# Mutating a minibinder against a probable Fe(2+)-trafficking protein

A phenylalanine on a proline-rich loop is the landmark of this site on the probable Fe(2+)-trafficking protein of Nitrosomonas eutropha. The binder is a helical miniprotein of 63 residues. All structures and outcomes here are computed predictions, untested by experiment.

Target sequence: MARNVQCIKLGCEAEGLDFPPYPGELGKRIFENVSREAWGQWIKHQTMLVNEMRLSMADIKARKYLATQMEAYFFGEGAEQPVGYVPPEK

Starting binder: LPGLSVRQKNIIYGAAILFLQNFNKIMRILSGLSGRDKRRLWRFRDRMQRIAIRLEAESHAEQ

Predicted structure:
């Protein structure tokens, strides 16, 4: 069954994803607030970053950079919001 | 798989992340699979997520 979310990136209600597309709390936040269309836009953007900067997903620094870019892409201030970010389970 | 190197773990983590990022599209493409095969893919996805979370936590602790 298709579900809708209020997509924070598109600024309107749109079809959401069926499963969280990323692990952890960031993945849950994306699942709840980001539409399928906006997620697709991010995937294209991530591909551009990987290609232009020659990033490797096997490189932890590259993964951290991409995660920071992803959070900023949807929510604006990923790297500067440690207070609002919940660390792994208690 | 005892004795995996840090490099091997990073490769697995990267692969797991890419799989998770594309899983929604994969399931749409494979919508015609049997319920059993879809269930197996869901369980595989859940395993990849657990692996990614574990490996990320380990890399933070080592830095």
């Amino acid at each position: 069954m298709a579900r809708n979310v209020q997509c924070i990136k598109l600024g309107c209600e749109a079809e959401g994803l069926d499963f969280p597309p990323y692990p952890g709390e960031l993945g849950k936040r994306i699942f709840e607030n980001v539409s399928r269309e906006a997620w697709g836009q991010w995937i294209k953007h991530q591909t551009m970053l990987v290609n232009e900067m020659r990033l490797s997903m096997a490189d932890i620094k590259a993964r951290k950079y991409l995660a920071t870019q992803m959070e900023a892409y949807f929510f604006g201030e990923g790297a500067e919001q440690p207070v609002g970010y919940v660390p792994p389970e208690k | 798989l005892p004795g995996l190197s840090v490099r091997q773990k990073n490769i697995i983590y990267g692969a797991a992340i890419l799989f998770l990022q594309n899983f929604n599209k994969i399931m749409r493409i494979l919508s015609g699979l049997s319920g059993r095969d879809k269930r197996r893919l869901w369980r595989f996805r859940d395993r990849m997520q657990r692996i990614a979370i574990r490996l990320e936590a380990e890399s933070h602790a080592e830095q």

That phenylalanine, target F19, meets binder F23, N24, M27 and W42. The binder's first helix also runs past target P23 toward M57 and R63. Each step mutates the current lead, initially the starting binder, and is compared with it.

Step 1. N24E, in the first helix, is predicted to bind worse. Glutamate keeps the asparagine's hydrogen bonds to the backbone of target D18 and F19 and adds a salt bridge to R36. However, it brings negative charge close to target D18, which may outweigh that gain.

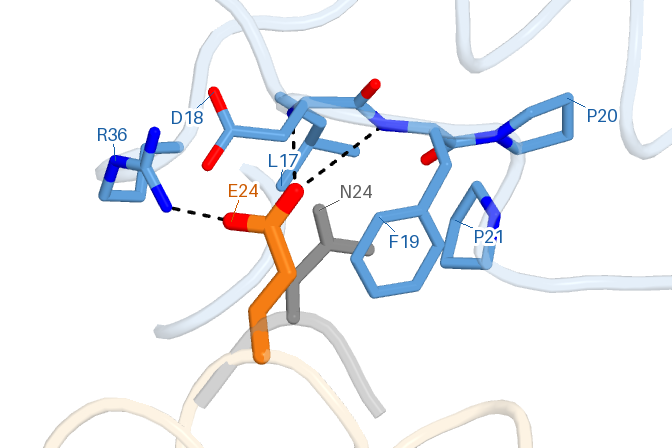
N24E beside target D18, F19 and R36, with the old side chain gray, the new one orange and target residues blue. These views use one predicted model apiece and draw its polar contacts as dashes; only those that persist from model to model count as bonds in the text.

Step 2. I53E and H60E, in the second helix, are together predicted to be advantageous, and become part of the current lead. Binder E53 still rests on target P23 and adds a hydrogen bond to the G24 backbone. Binder position 60 gives up a faint contact with target K64. Either mutation could be responsible.

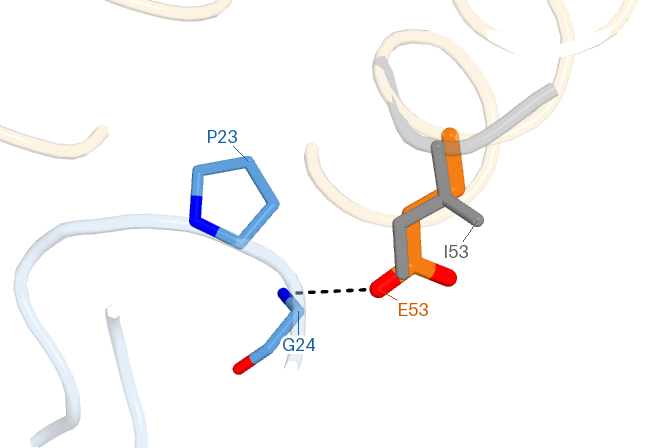
I53E beside target P23 and G24.

Step 3. E53T is predicted to be neutral, so E53 stays. Threonine loses the hydrogen bond to target G24 and only grazes P23, suggesting that this bond is not essential to the previous gain.

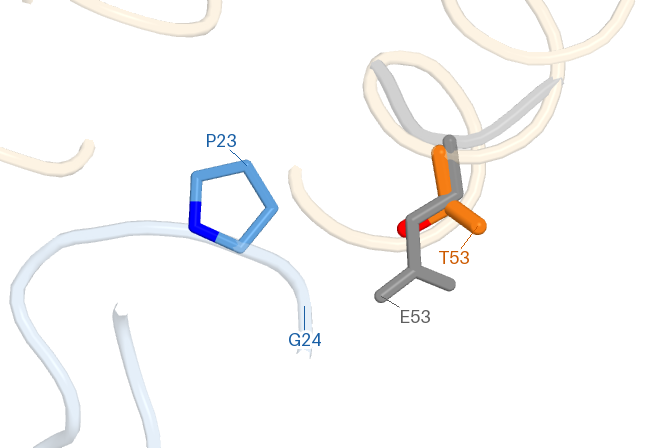
E53T near target P23 and G24.

Step 4. Q21L with E53T ranks lower. In the first helix, leucine preserves the glutamine's packing against target Y22, W39 and I43 but cannot hydrogen-bond to Q46. Since E53T alone is tolerated, suspicion falls on leucine, though its shape could matter more than the missing bond.

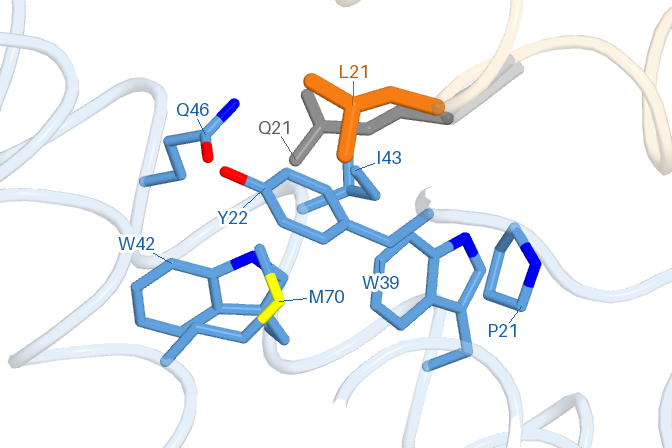
Q21L among target Y22, W39, I43 and Q46.

Step 5. N10D is predicted to be tolerated, and is not kept. This first-helix position trades a side-chain hydrogen bond with target R63 for a salt bridge, while losing its packing on A58. The changes may roughly cancel.

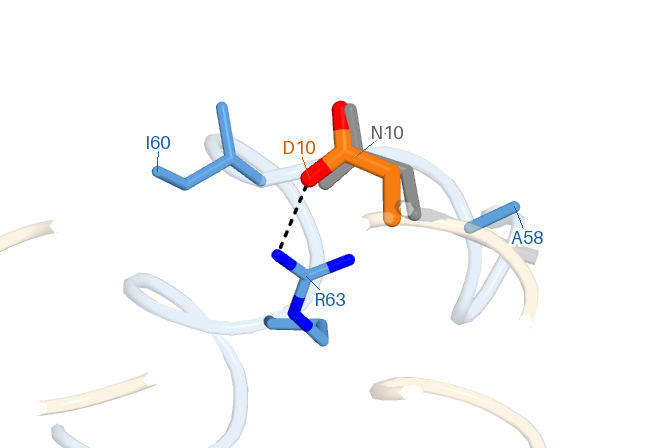
N10D with target A58, I60 and R63.

Step 6. I11M, L20I and Q49I leave the ranking about the same, and the lead is unchanged. Binder I20 extends its contact from target P23 to P21 and Y22, whereas binder I49 draws back from P23. Binder position 11 only brushes target A58 either way.

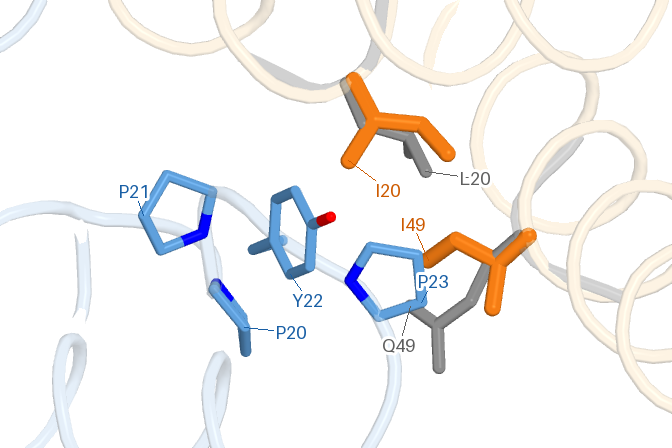
L20I and Q49I along target P20 to P23.

Step 7. With L20I, N24W and Q49E, predicted binding is much weaker. Tryptophan lies against target L17, D18, F19 and R36 but lacks the asparagine's hydrogen bonds. Binder Q21 loses its backbone bond to target P21, and binder positions 20 and 49 loosen from P23. Bulk at position 24 may unseat the binder from the loop, although its effect is not isolated.

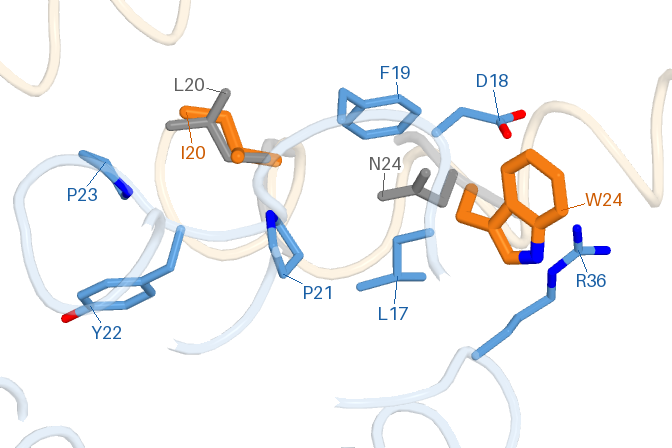
N24W and L20I near target D18, F19, P21 and R36.

Step 8. K25D, Q49M and S59L rank higher, and all are carried forward. In the second helix, methionine reaches target Y22 as well as P23, plausibly a good match of a flexible, nonpolar chain to those rings. Binder D25 now skims target R36, and binder L59 lightly touches target I60 and R63. The credit belongs to the combination.

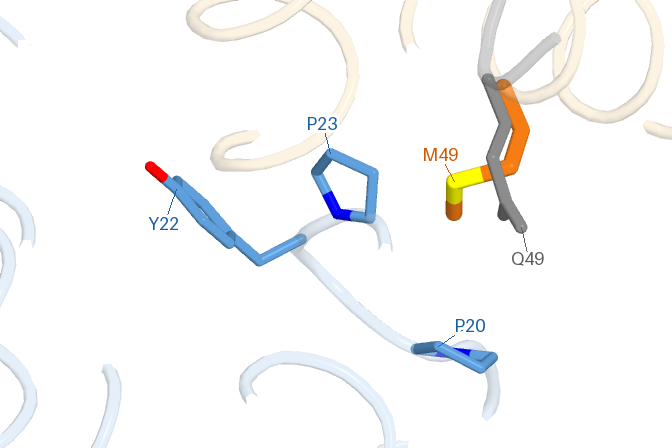
Q49M beside target P20, Y22 and P23.

Step 9. G14Y and R28N, both in the first helix, are predicted to be very damaging. Asparagine loses the arginine's salt bridge to target E15 and its packing on R36. Tyrosine presses on target M57, which glycine scarcely reached, while binder I17 and L18 lose contact with it. Crowding and the lost charge pair may both contribute.

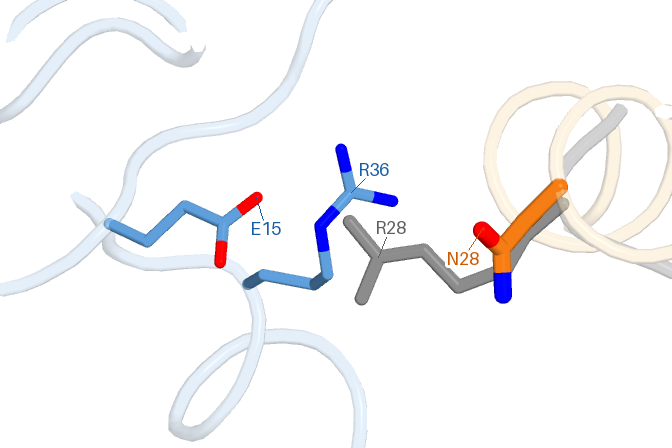
R28N with target E15 and R36.

Step 10. M27I with R28G is predicted to bind worse. Isoleucine sits more firmly on target F19, but glycine has no side chain to reach E15 or R36. A new salt bridge from binder D25 to target R36 apparently fails to compensate.

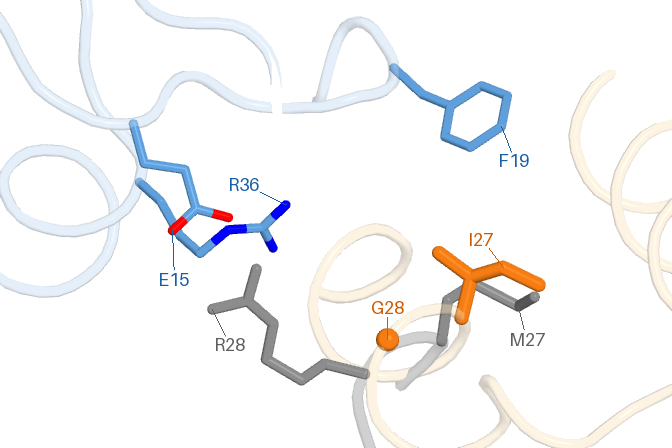
R28G and M27I near target E15, F19 and R36.

Step 11. Q21F, D25Y and Q63W rank far lower. Phenylalanine keeps the packing at binder position 21 but loses the hydrogen bonds to target Q46 and the P21 backbone, perhaps because the ring is too large. Binder Y25 finds no lasting partner, while the terminal W63 exchanges a hydrogen bond to target K64 for broader packing. No single mutation can be blamed.

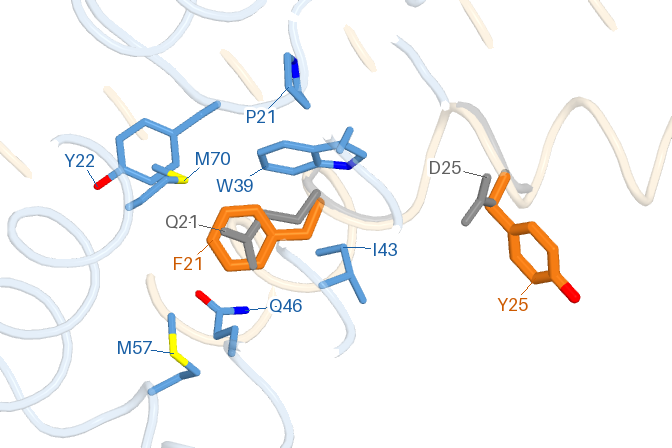
Q21F and D25Y, shown with target P21, Y22, W39, I43 and Q46.

Step 12. R50E is predicted to be neutral and is not adopted. Neither side chain at this second-helix position holds a contact with the target, which probably explains why reversing the charge matters so little.

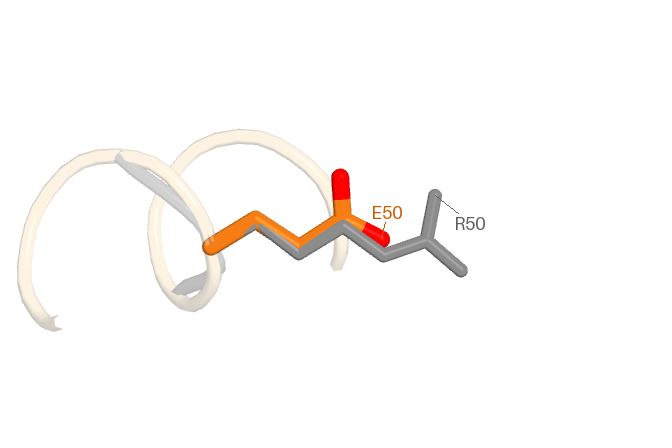
R50E, with no target residue near enough to draw.

Step 13. R28E with L59Y is predicted to be deleterious. Binder Y59 settles against target I60 and K64, but glutamate forfeits the salt bridge to target E15 and hardly meets R36. Each variant lacking binder R28 has fared worse, suggesting that it matters, though it is never mutated alone.

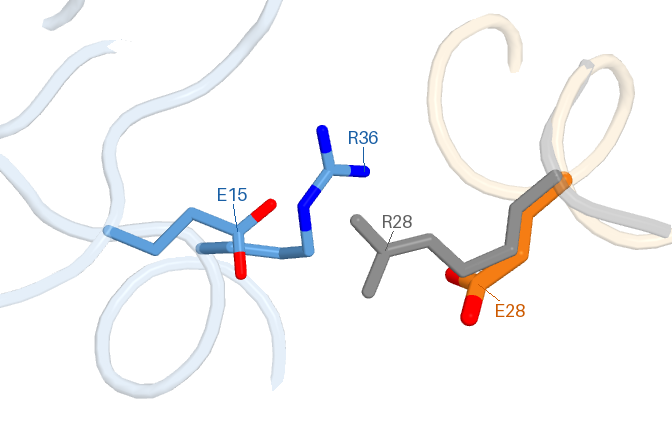
R28E beside target E15 and R36.

Step 14. Q21I is predicted to be tolerated, and the lead keeps glutamine. Isoleucine loses contact with target Y22 and Q46 yet retains the backbone bonds to P21 and W39 and the packing on W39 and I43. The bond to Q46 therefore looks dispensable. The contacts do not explain why leucine fares worse.

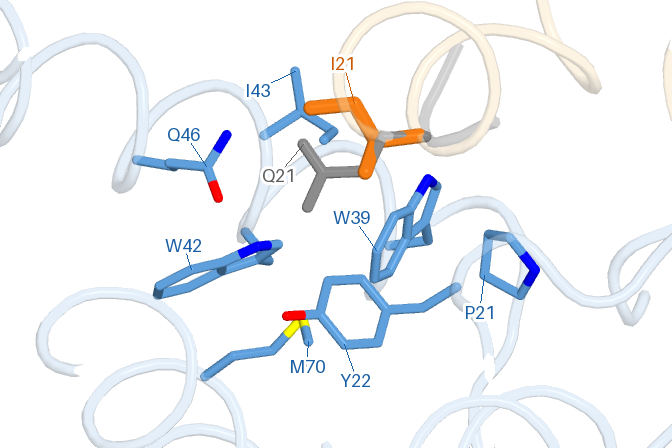
Q21I among target P21, W39, I43 and Q46.

Step 15. G14R, R45I and Q63N make predicted binding much weaker. Like the earlier tyrosine, arginine at binder position 14 contacts target M57 while binder I17 and L18 lose it, again suggesting limited room. The other mutations remove hydrogen bonds to the target's P20 backbone and K64, so the cost may be shared.

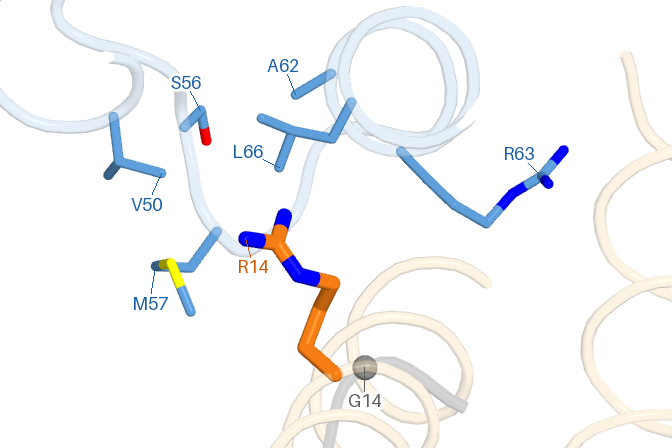
G14R near target S56, M57 and R63.

Step 16. Y13A is predicted to be slightly beneficial and joins the current lead. Removing this first-helix ring gives up most of its contact with target R63, but binder N10 gains a hydrogen bond to the target's I60 backbone, and binder E53 re-engages target P23 and G24. The smaller residue may let its neighbours settle.

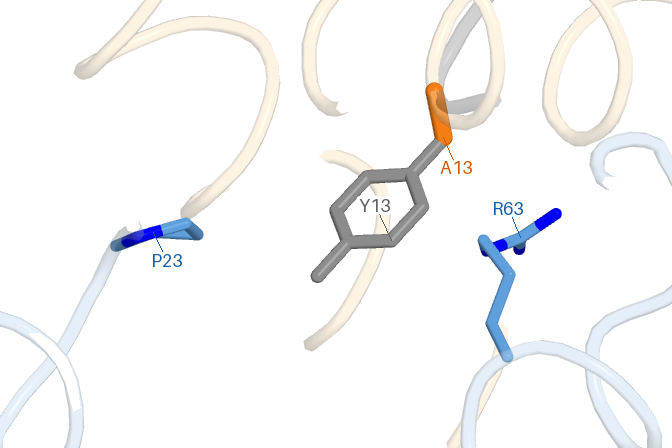
Y13A with target P23 and R63.

Step 17. N24Y with A52M ranks far lower. Tyrosine keeps the hydrogen bonds to the target's D18 and F19 backbone and adds packing on D18 and R36, while binder M52 leans further onto target P23. Yet binder Q21 loses its backbone bond to target P21, as in the N24W variant. A large ring here may disturb the fit even when local bonds survive, though A52M could contribute.

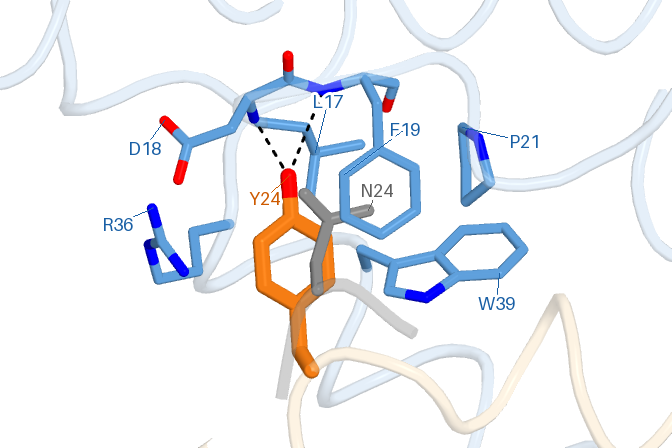
N24Y beside target D18, F19, P21 and R36.

The best design overall comes from step 16 and carries Y13A, K25D, Q49M, I53E, S59L and H60E. It ranks far higher than the start, and its interface is predicted with confidence.

Final binder: LPGLSVRQKNIIAGAAILFLQNFNDIMRILSGLSGRDKRRLWRFRDRMMRIAERLEAELEAEQ

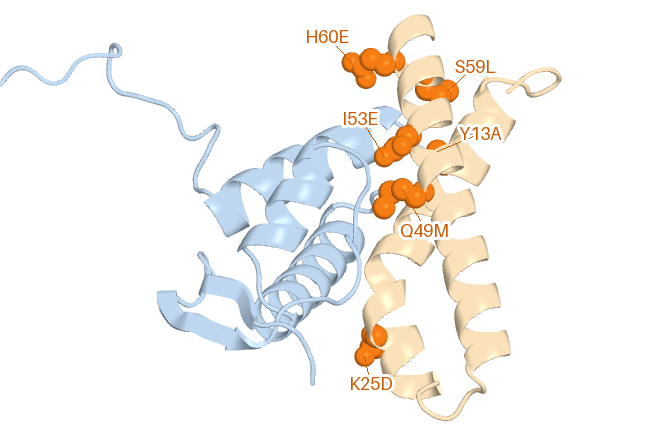
The final complex, with the target pale blue, the binder pale orange and side chains that differ from the start as orange spheres.

The predictions favor a binder that follows the target's loop from L17 to G24 closely. Binder F23, W42 and R45 surround target F19, while a compact, neutral N24 bonds to the loop's backbone. Binder position 21 accepts glutamine or isoleucine against target W39 and I43. Nonpolar I17 and M49 on the binder cover target Y22 and P23, and binder L18 covers M57.

Around that core, the favored design pairs complementary charges: binder R28 with target E15, and binder E56 and E60 with target R63 and K64. On the binder, asparagine or aspartate serves at position 10, glutamate or threonine at 53, and alanine is slightly preferred to tyrosine at 13. The predictions disfavor glutamate at 24 and, on the evidence of combined mutations, large rings at 21 or 24, leucine at 21, bulky replacements for G14 and the loss of R28.